The target is the retrovirus-related Pol polyprotein from transposon TNT 1-94 of Mesangiospermae, possibly just one domain of it.

Target sequence: MTGKGGGTKFEIPRFDGSNFALWKLKMHAMLVKDGCAVAFLPREEKPEGMTDKQFSKKDEMALANLQLALDDNVLFNVETESTAKGLWEKLKNIYEGKSLANKIFLRRQLYNLKMKDGGSVQEHLNVFNSLTSKLLSLDVKIDDEEKGSILLSFLTMFYA

Starting minibinder: SRRERRDRREARRLIRELRRLFKRNPRREMLELIEALVRALANGFDEDDFEYVRKMAESSRDKKFAEAILELFRVFRRIRRRSR

In silico complex, binder last:
């Protein structure tokens, strides 16, 4: 019985919403190896000699690989993207610039906000409002219960 | 001073009571009263601050909470006047 061990099969790197930077590197490397990273070029910059049909096929391959790599909770956020480049850019927007980690970091800053020695109540309120505005721009609303709890905690620290 | 320590204990008690009432039923009107009190801290507790908070407290459906806010306002004002 002559069995030939073929080439190495790569598992598609899974992305669950954590550690985007490392996942991005591994995923890009896989797309290069599969020959479909060309889909990230603007269509105007496609290689000489490649037809629009060939480019579209590479895009379909890249899109499929990206979709298969995403856990359901991530895929749901980007499922309307119809091109590999579009999906990739949306992932970057969600997970690089406005990531869950950034929302958690800002929320933690809000809860740990202390009035500095020699600072004023006015400056504290300005920082508080700035943090809540940044969170709102990331589609995180601080509801009335949470706002009230934070402000009551500030009153306690003010007289400590 | 003995008076200062008493006022601080009273403020802590009132803040605990406000927190308890708010957690039990967090209403928008309660948040507005808290915000008005914090704004009064920033403005130095003048008579305009007191009248604003008093009017809000009198119109509030949350009578226990509103009374605690007014009591805390008076305690904070006493503490501030002594600190000068």
């Amino acid at each position: 019985m002559t069995g030939k061990g073929g080439g190495t099969k790569f598992e598609i790197p899974r992305f669950d919403g954590s550690n985007f930077a490392l996942w991005k590197l591994k995923m890009h490397a896989m797309l290069v190896k599969d020959g479909c990273a060309v889909a990230f070029l603007p269509r105007e910059e496609k290689p000489e000699g490649m037809t629009d049909k060939q480019f579209s096929k590479k895009d379909e391959m890249a899109l499929a690989n990206l979709q298969l790599a995403l856990d359901d909770n991530v895929l749901f956020n980007v499922e309307t993207e119809s091109t590999a480049k579009g999906l990739w850019e949306k992932l970057k927007n969600i997970y690089e610039g406005k990531s869950l980690a950034n929302k958690i970091f800002l929320r933690r800053q809000l809860y740990n906000l202390k009035m500095k020695d020699g600072g004023s109540v006015q400056e504290h309120l300005n920082v508080f409002n700035s943090l809540t505005s940044k969170l709102l721009s990331l589609d995180v609303k601080i509801d009335d219960e949470e706002k009230g709890s934070i402000l009551l905690s500030f009153l306690t620290m003010f007289y400590a | 001073s003995r008076r200062e320590r008493r006022d601080r204990r009273e403020a802590r008690r009132l803040i605990r009571e406000l927190r308890r009432l708010f957690k039990r039923n967090p209403r928008r009107e309660m948040l507005e009263l808290i915000e008005a009190l914090v704004r009064a801290l920033a403005n130095g507790f003048d008579e305009d601050d007191f009248e604003y908070v008093r009017k809000m407290a009198e119109s509030s459906r949350d009578k226990k909470f509103a009374e605690a806010i007014l009591e805390l306002f008076r305690v904070f004002r006493r503490i501030r006047r002594r600190s000068r």

Every structure and binding effect described here is a computed prediction, and nothing has been measured.

## Variant 1: L18F

Leu18, in the binder's first helix, rests against the target's Leu152. L18F is predicted to weaken affinity, so the starting design remains the incumbent. The ring still meets Leu152, but binder Ala11 gains target Tyr159 while binder Val38 loses target Phe154. The extra bulk may shift how the helices sit.

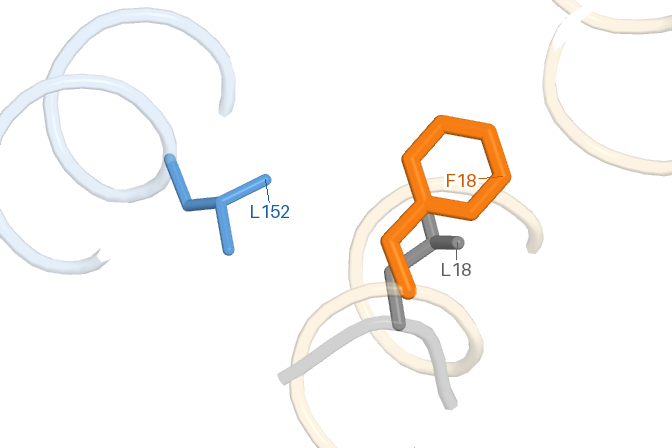
L18F beside target Leu152, with the old side chain gray, the new one orange and target residues blue. Dashes in these pictures mark polar contacts in a single prediction; the text follows the consensus of the predictions, so the two can differ.

## Variant 2: R19Q, E35K, L41Q

Binder Arg19 touches the target's Leu152 and hydrogen-bonds to its Thr156. In helix 2, Glu35 grazes target Leu151, and Leu41 lies against target Val121 and Phe158. With these substitutions, engagement will likely be impaired. No reliable binding arrangement emerges, so the cause is unclear, though a polar glutamine among hydrophobic partners is a plausible suspect.

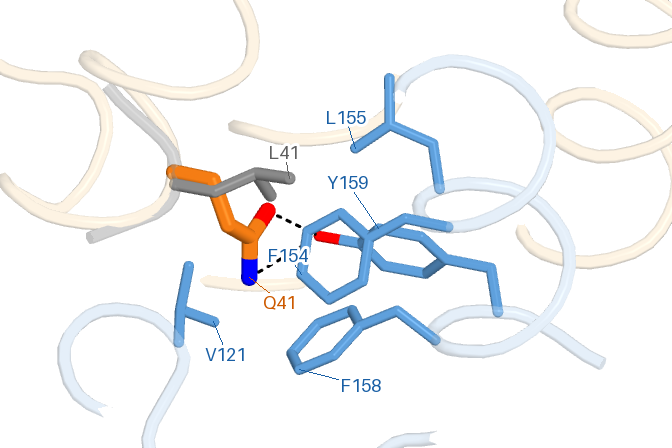
L41Q with target Val121, Phe154, Leu155, Phe158 and Tyr159.

## Variant 3: P26S

Pro26, in the loop after the binder's first helix, touches target Glu145. P26S makes the predicted interaction neither clearly stronger nor weaker, and the incumbent stays. Serine keeps the contact, suggesting that proline's rigid ring is dispensable here.

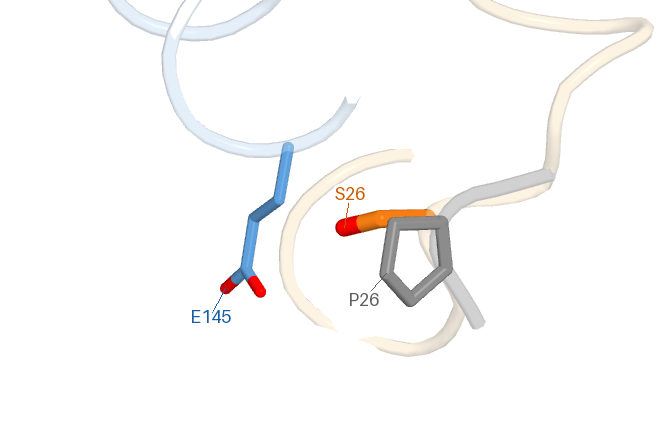
P26S next to target Glu145.

## Variant 4: R12L, R19Q, L31F

Arg12, in binder helix 1, has no lasting partner, while Arg19 meets target Leu152 and Thr156. Leu31, in helix 2, lies against target Asp144 and Lys147. The predicted consequence for complex formation is a gain, and this becomes the incumbent.

Leu12 now reaches the target's Thr156, Tyr159 and Ala160, and Phe31 adds target Gly148. Gln19 keeps Leu152 but loses the hydrogen bond. Elsewhere, binder Arg8 bonds to the backbone of target Tyr159, and binder Val38 loses target Phe154. More buried nonpolar surface could explain the gain, but no single substitution can be credited.

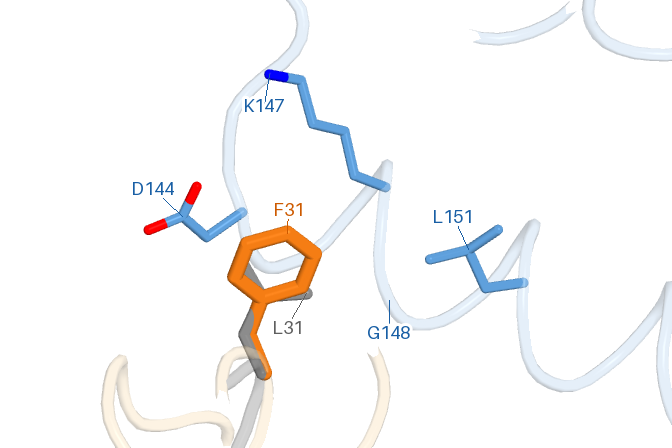
L31F with target Asp144, Lys147, Gly148 and Leu151.

## Variant 5: I79V

Ile79, in binder helix 4, leans on target Tyr159. In the prediction, I79V disfavors complex formation, and it is dropped. Valine hardly reaches the tyrosine, and binder Arg8 loses its backbone hydrogen bond. Isoleucine's extra carbon probably helps hold this end of the interface together.

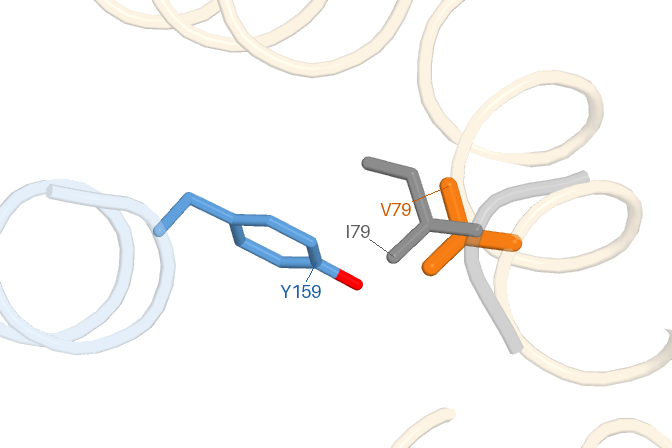
I79V beside target Tyr159.

## Variant 6: R8K, Q19R, I79V

Binder Arg8 bonds to the backbone of target Tyr159, Ile79 touches that same residue, and Gln19 touches target Leu152. This set is predicted to weaken affinity and is not kept. Arg19 hydrogen-bonds to target Ser153 and Thr156, but Lys8 and Val79 only skim Tyr159. The new bonds apparently cannot offset the losses, which include the already unfavorable I79V.

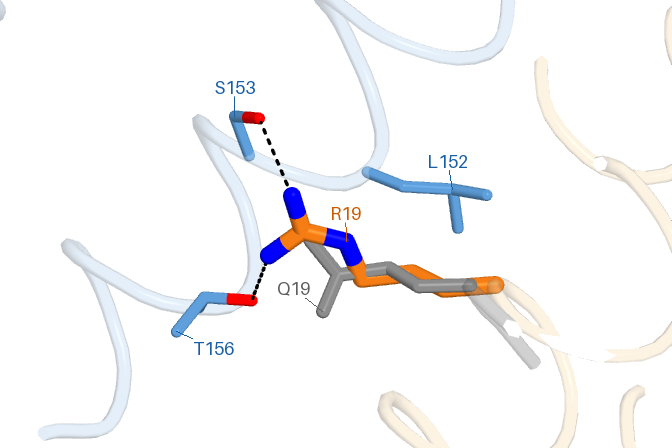
Q19R with target Leu152, Ser153 and Thr156.

## Variant 7: F31Q

Binder Phe31 covers the target's Asp144, Lys147 and Gly148. If the binder takes on F31Q, engagement will likely be severely impaired, so the phenylalanine stays. Glutamine retains only Asp144. Despite the charges nearby, this patch seems to prefer a broad nonpolar group, which can lie over the glycine and the lysine's hydrocarbon stem.

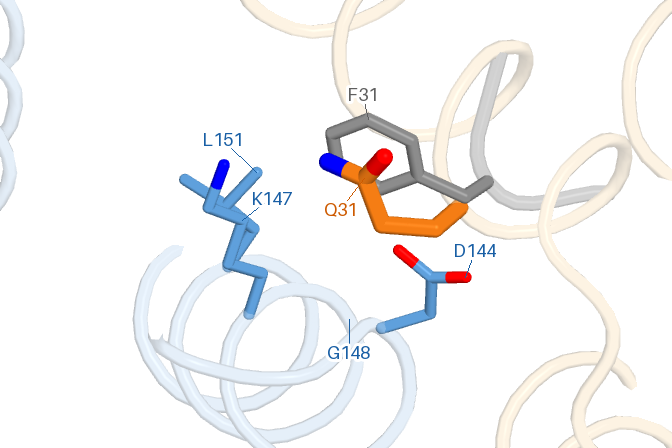
F31Q with target Asp144, Lys147, Gly148 and Leu151.

## Variant 8: R8Y, R28N, F31N

Binder Arg8 bonds to target Tyr159, Arg28 in helix 2 forms a salt bridge with target Asp144, and Phe31 covers the adjoining patch. Relative to the incumbent, these substitutions make the predicted interaction far weaker. The model cannot place the binder dependably. Another polar residue at 31 is a likely problem, and asparagine at 28 cannot supply the charge pairing, but their effects are inseparable here.

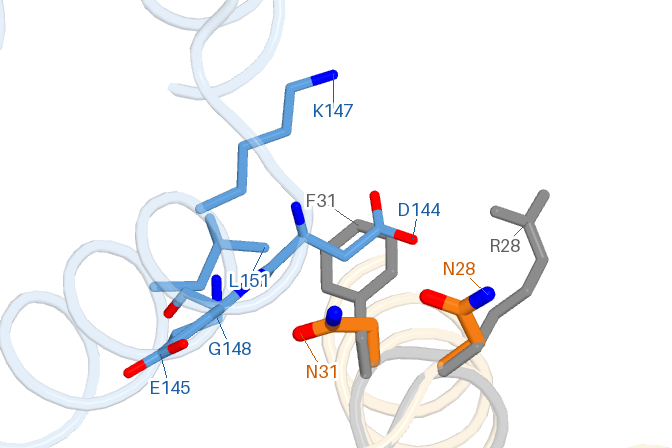
F31N and R28N laid onto the earlier design's pose, near target Asp144, Lys147 and Gly148.

## Variant 9: F31P

This substitution again replaces the binder's ring over target Asp144, Lys147 and Gly148. Its computed consequence is a large loss, and it is discarded. Proline touches only Asp144. It probably covers too little surface and, lacking a backbone NH, may also distort helix 2.

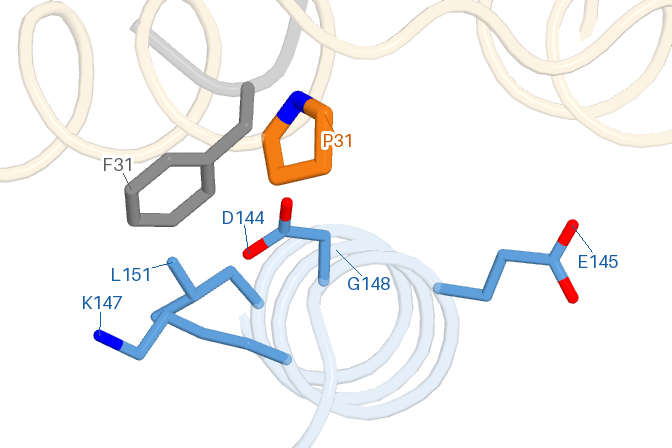
F31P with target Asp144, Lys147, Gly148 and Leu151.

## Variant 10: I34L, V38I, N43K

Along binder helix 2, Ile34 meets target Gly148, Leu151 and Leu152, Val38 meets target Leu125 and Leu155, and Asn43 brushes target Gln122. The trio is expected to disfavor complex formation, so the incumbent stands. Leu34 gives up Leu151, Ile38 picks it up, and Lys43 finds no stable partner. Binder Leu41 also loses target Phe158 and Tyr159, suggesting that even conservative shape changes can displace this helix.

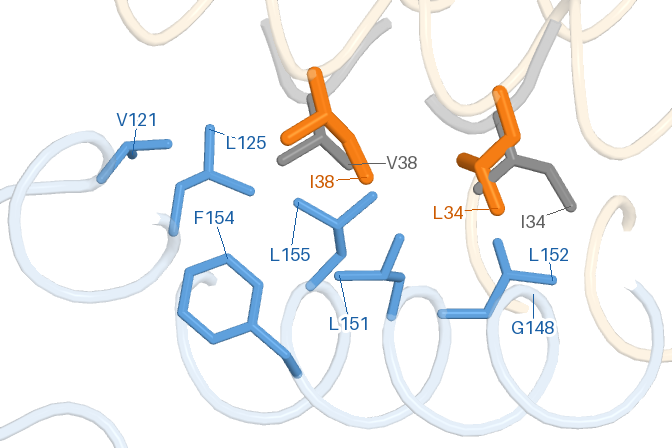
V38I and I34L with target Leu125, Gly148, Leu151, Leu152 and Leu155.

## Variant 11: R8Y, F31L, L41A

Binder Arg8 bonds to target Tyr159, Phe31 spans target Asp144, Lys147 and Gly148, and Leu41 touches target Val121, Phe158 and Tyr159. Predicted affinity falls with these substitutions, and none is kept. Tyr8 contacts Tyr159 without the hydrogen bond, Leu31 misses Gly148, and Ala41 misses Tyr159. Binder Leu12 also loses target Thr156. Thinner packing in several places may be responsible.

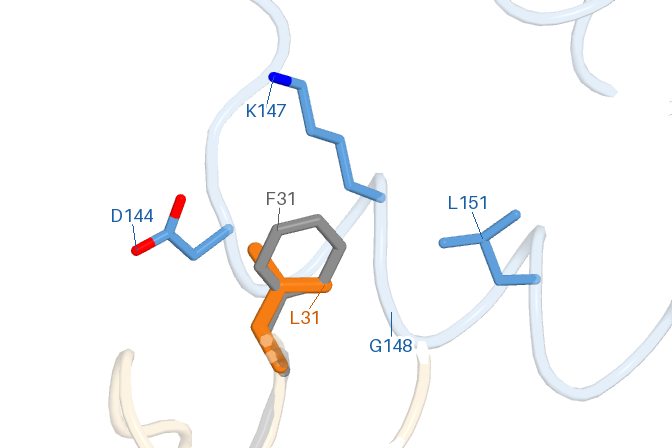
F31L with target Asp144, Lys147, Gly148 and Leu151.

## Variant 12: R39Q

Arg39, in binder helix 2, makes only glancing contact with target Leu125. With R39Q, engagement will likely be enhanced, making this the new incumbent. Gln39 hydrogen-bonds to target Gln122. The shorter, neutral amide can both donate and accept hydrogen bonds, and it seems better matched to this polar spot.

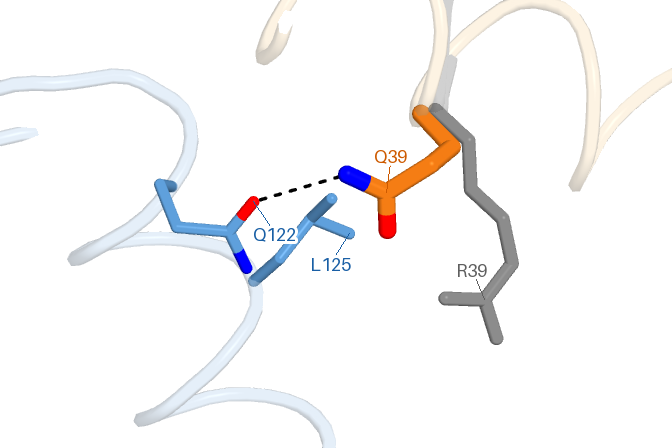
R39Q with target Gln122 and Leu125.

## Variant 13: L18F, I34V, L37F

Binder Leu18 touches target Leu152, Ile34 meets target Gly148, Leu151 and Leu152, and Leu37 in helix 2 grazes target Leu155. Together the substitutions make the modelled interaction much weaker than the incumbent's. There is no trustworthy complex to inspect. L18F was already unfavorable alone, and adding another ring while shortening residue 34 may further upset the fit.

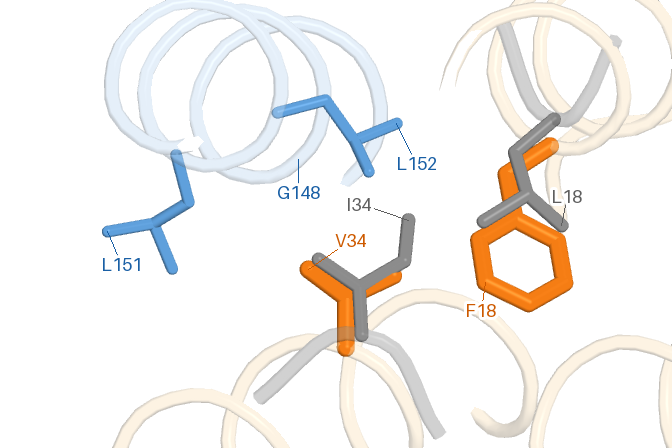
I34V and L18F with target Gly148, Leu151 and Leu152.

## Variant 14: R8F, A42Y, N43Q

In the current incumbent, Arg8 only brushes target Tyr159 and Ala160. Binder Ala42, in helix 2, sits against target Val121 and Gln122, and Asn43 skims Gln122. The predicted result is a large loss, so the variant is set aside. Its placement is too uncertain to assign contacts, but tyrosine may well be too large for the alanine's space.

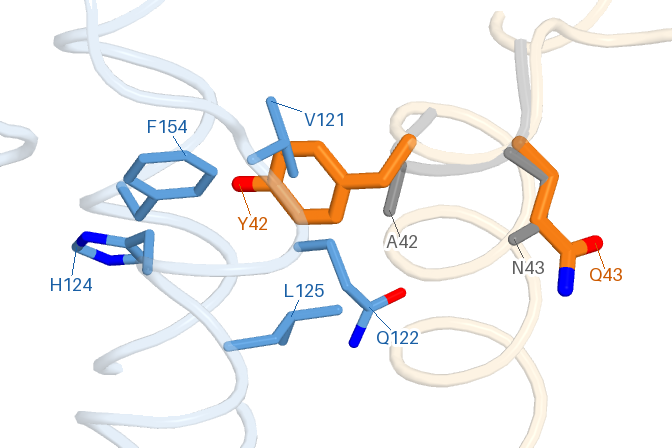
A42Y and N43Q laid onto the earlier design's pose, near target Val121, Gln122 and Leu125.

## Variant 15: F76A

Phe76, in binder helix 4, rests on target Leu155 and Tyr159. F76A is predicted to favor complex formation and becomes the incumbent. Alanine scarcely meets Tyr159, but binder Ala11 now contacts it, and binder Arg8 bonds to the backbone of target Phe158 and Tyr159. Removing the ring may let this end of the target settle closer to helix 1.

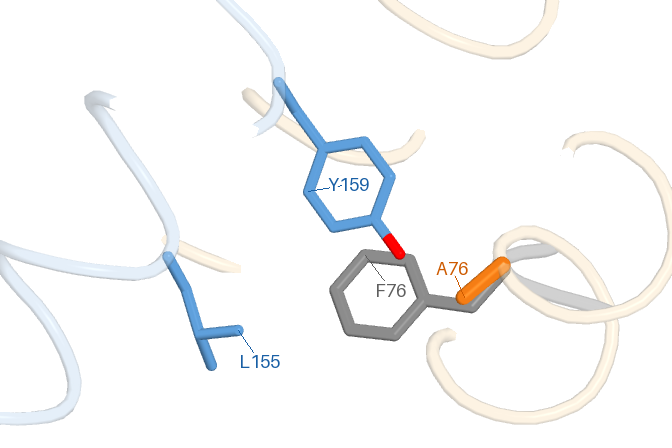
F76A with target Leu155 and Tyr159.

## Variant 16: R8K

Binder Arg8 now hydrogen-bonds to the backbone of target Phe158 and Tyr159. R8K leaves predicted affinity about as it is, and the incumbent stays. Lysine loses those bonds and only grazes Tyr159, so they seem to contribute little. That also points toward I79V as the main liability in variant 6.

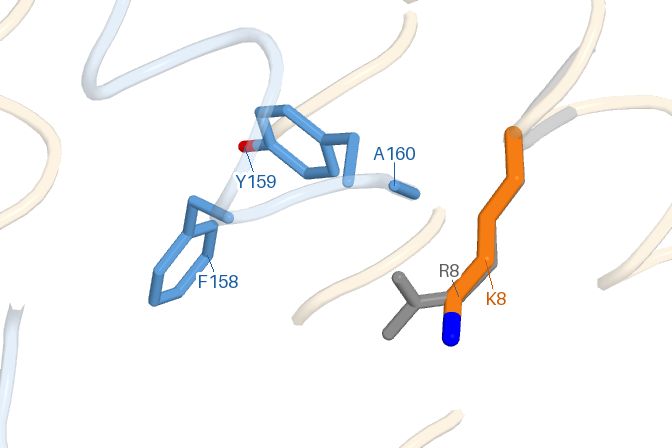
R8K with target Phe158, Tyr159 and Ala160.

## Variant 17: L41Q

Binder Leu41 lies against target Val121 and Phe158. If the binder takes on L41Q, engagement will likely be impaired, so leucine is retained. Glutamine keeps both partners and adds a hydrogen bond to target Tyr159, while binder Val38 loses target Phe154. The bond probably fails to repay the cost of burying an amide among hydrophobic residues.

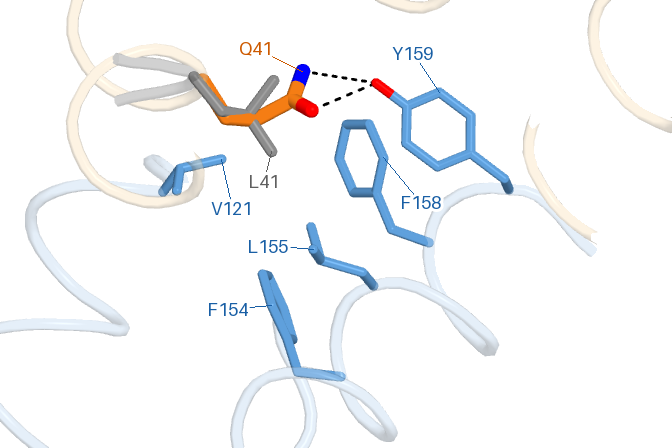
L41Q with target Val121, Phe154, Leu155, Phe158 and Tyr159.

## What the predictions favor

The best design is variant 15, carrying R12L, R19Q, L31F, R39Q and F76A. It is predicted to bind far better than the starting design, with a confidently modelled interface.

Final sequence: SRRERRDRREALRLIRELQRLFKRNPRREMFELIEALVQALANGFDEDDFEYVRKMAESSRDKKFAEAILELFRVARRIRRRSR

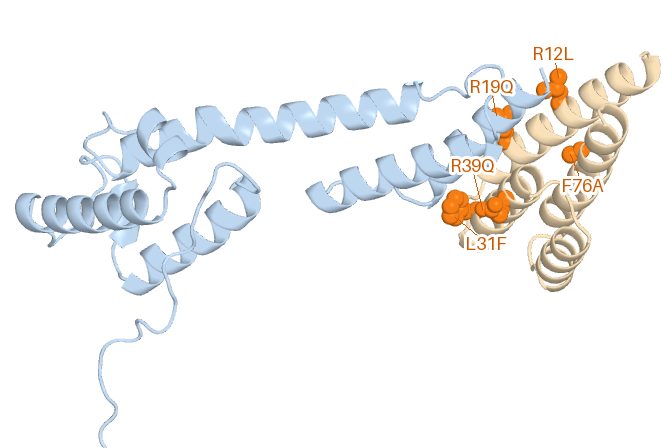
The whole final complex, with the target pale blue, the binder pale orange and side chains that differ from the start as orange spheres.

The predictions favor a closely fitted, mostly nonpolar face on binder helices 1 and 2. Leu12, Ile15, Leu18 and Phe22 follow the target from Ala160 back to Glu145, while Ile34, Val38 and Leu41 cover the target's hydrophobic stretch around Leu151, Leu155, Val121 and Phe158. Position 31 is especially sensitive and does best with phenylalanine over target Gly148. Near target Tyr159, the preference is for isoleucine at binder position 79 and a small residue at 76.

Polar contacts fit at the edges, where binder Gln39 bonds to target Gln122 and binder Arg28 pairs with target Asp144, though the salt bridge is never tested alone. Lysine at 8 and serine at 26 are tolerated.

The predictions argue against glutamine or proline at 31, glutamine at 41, phenylalanine at 18 and valine at 79. Combined substitutions also caution, less firmly, against bulk at 42 and reshaping 34 and 38. On this target, an added hydrogen bond does not appear to make up for poorer hydrophobic packing.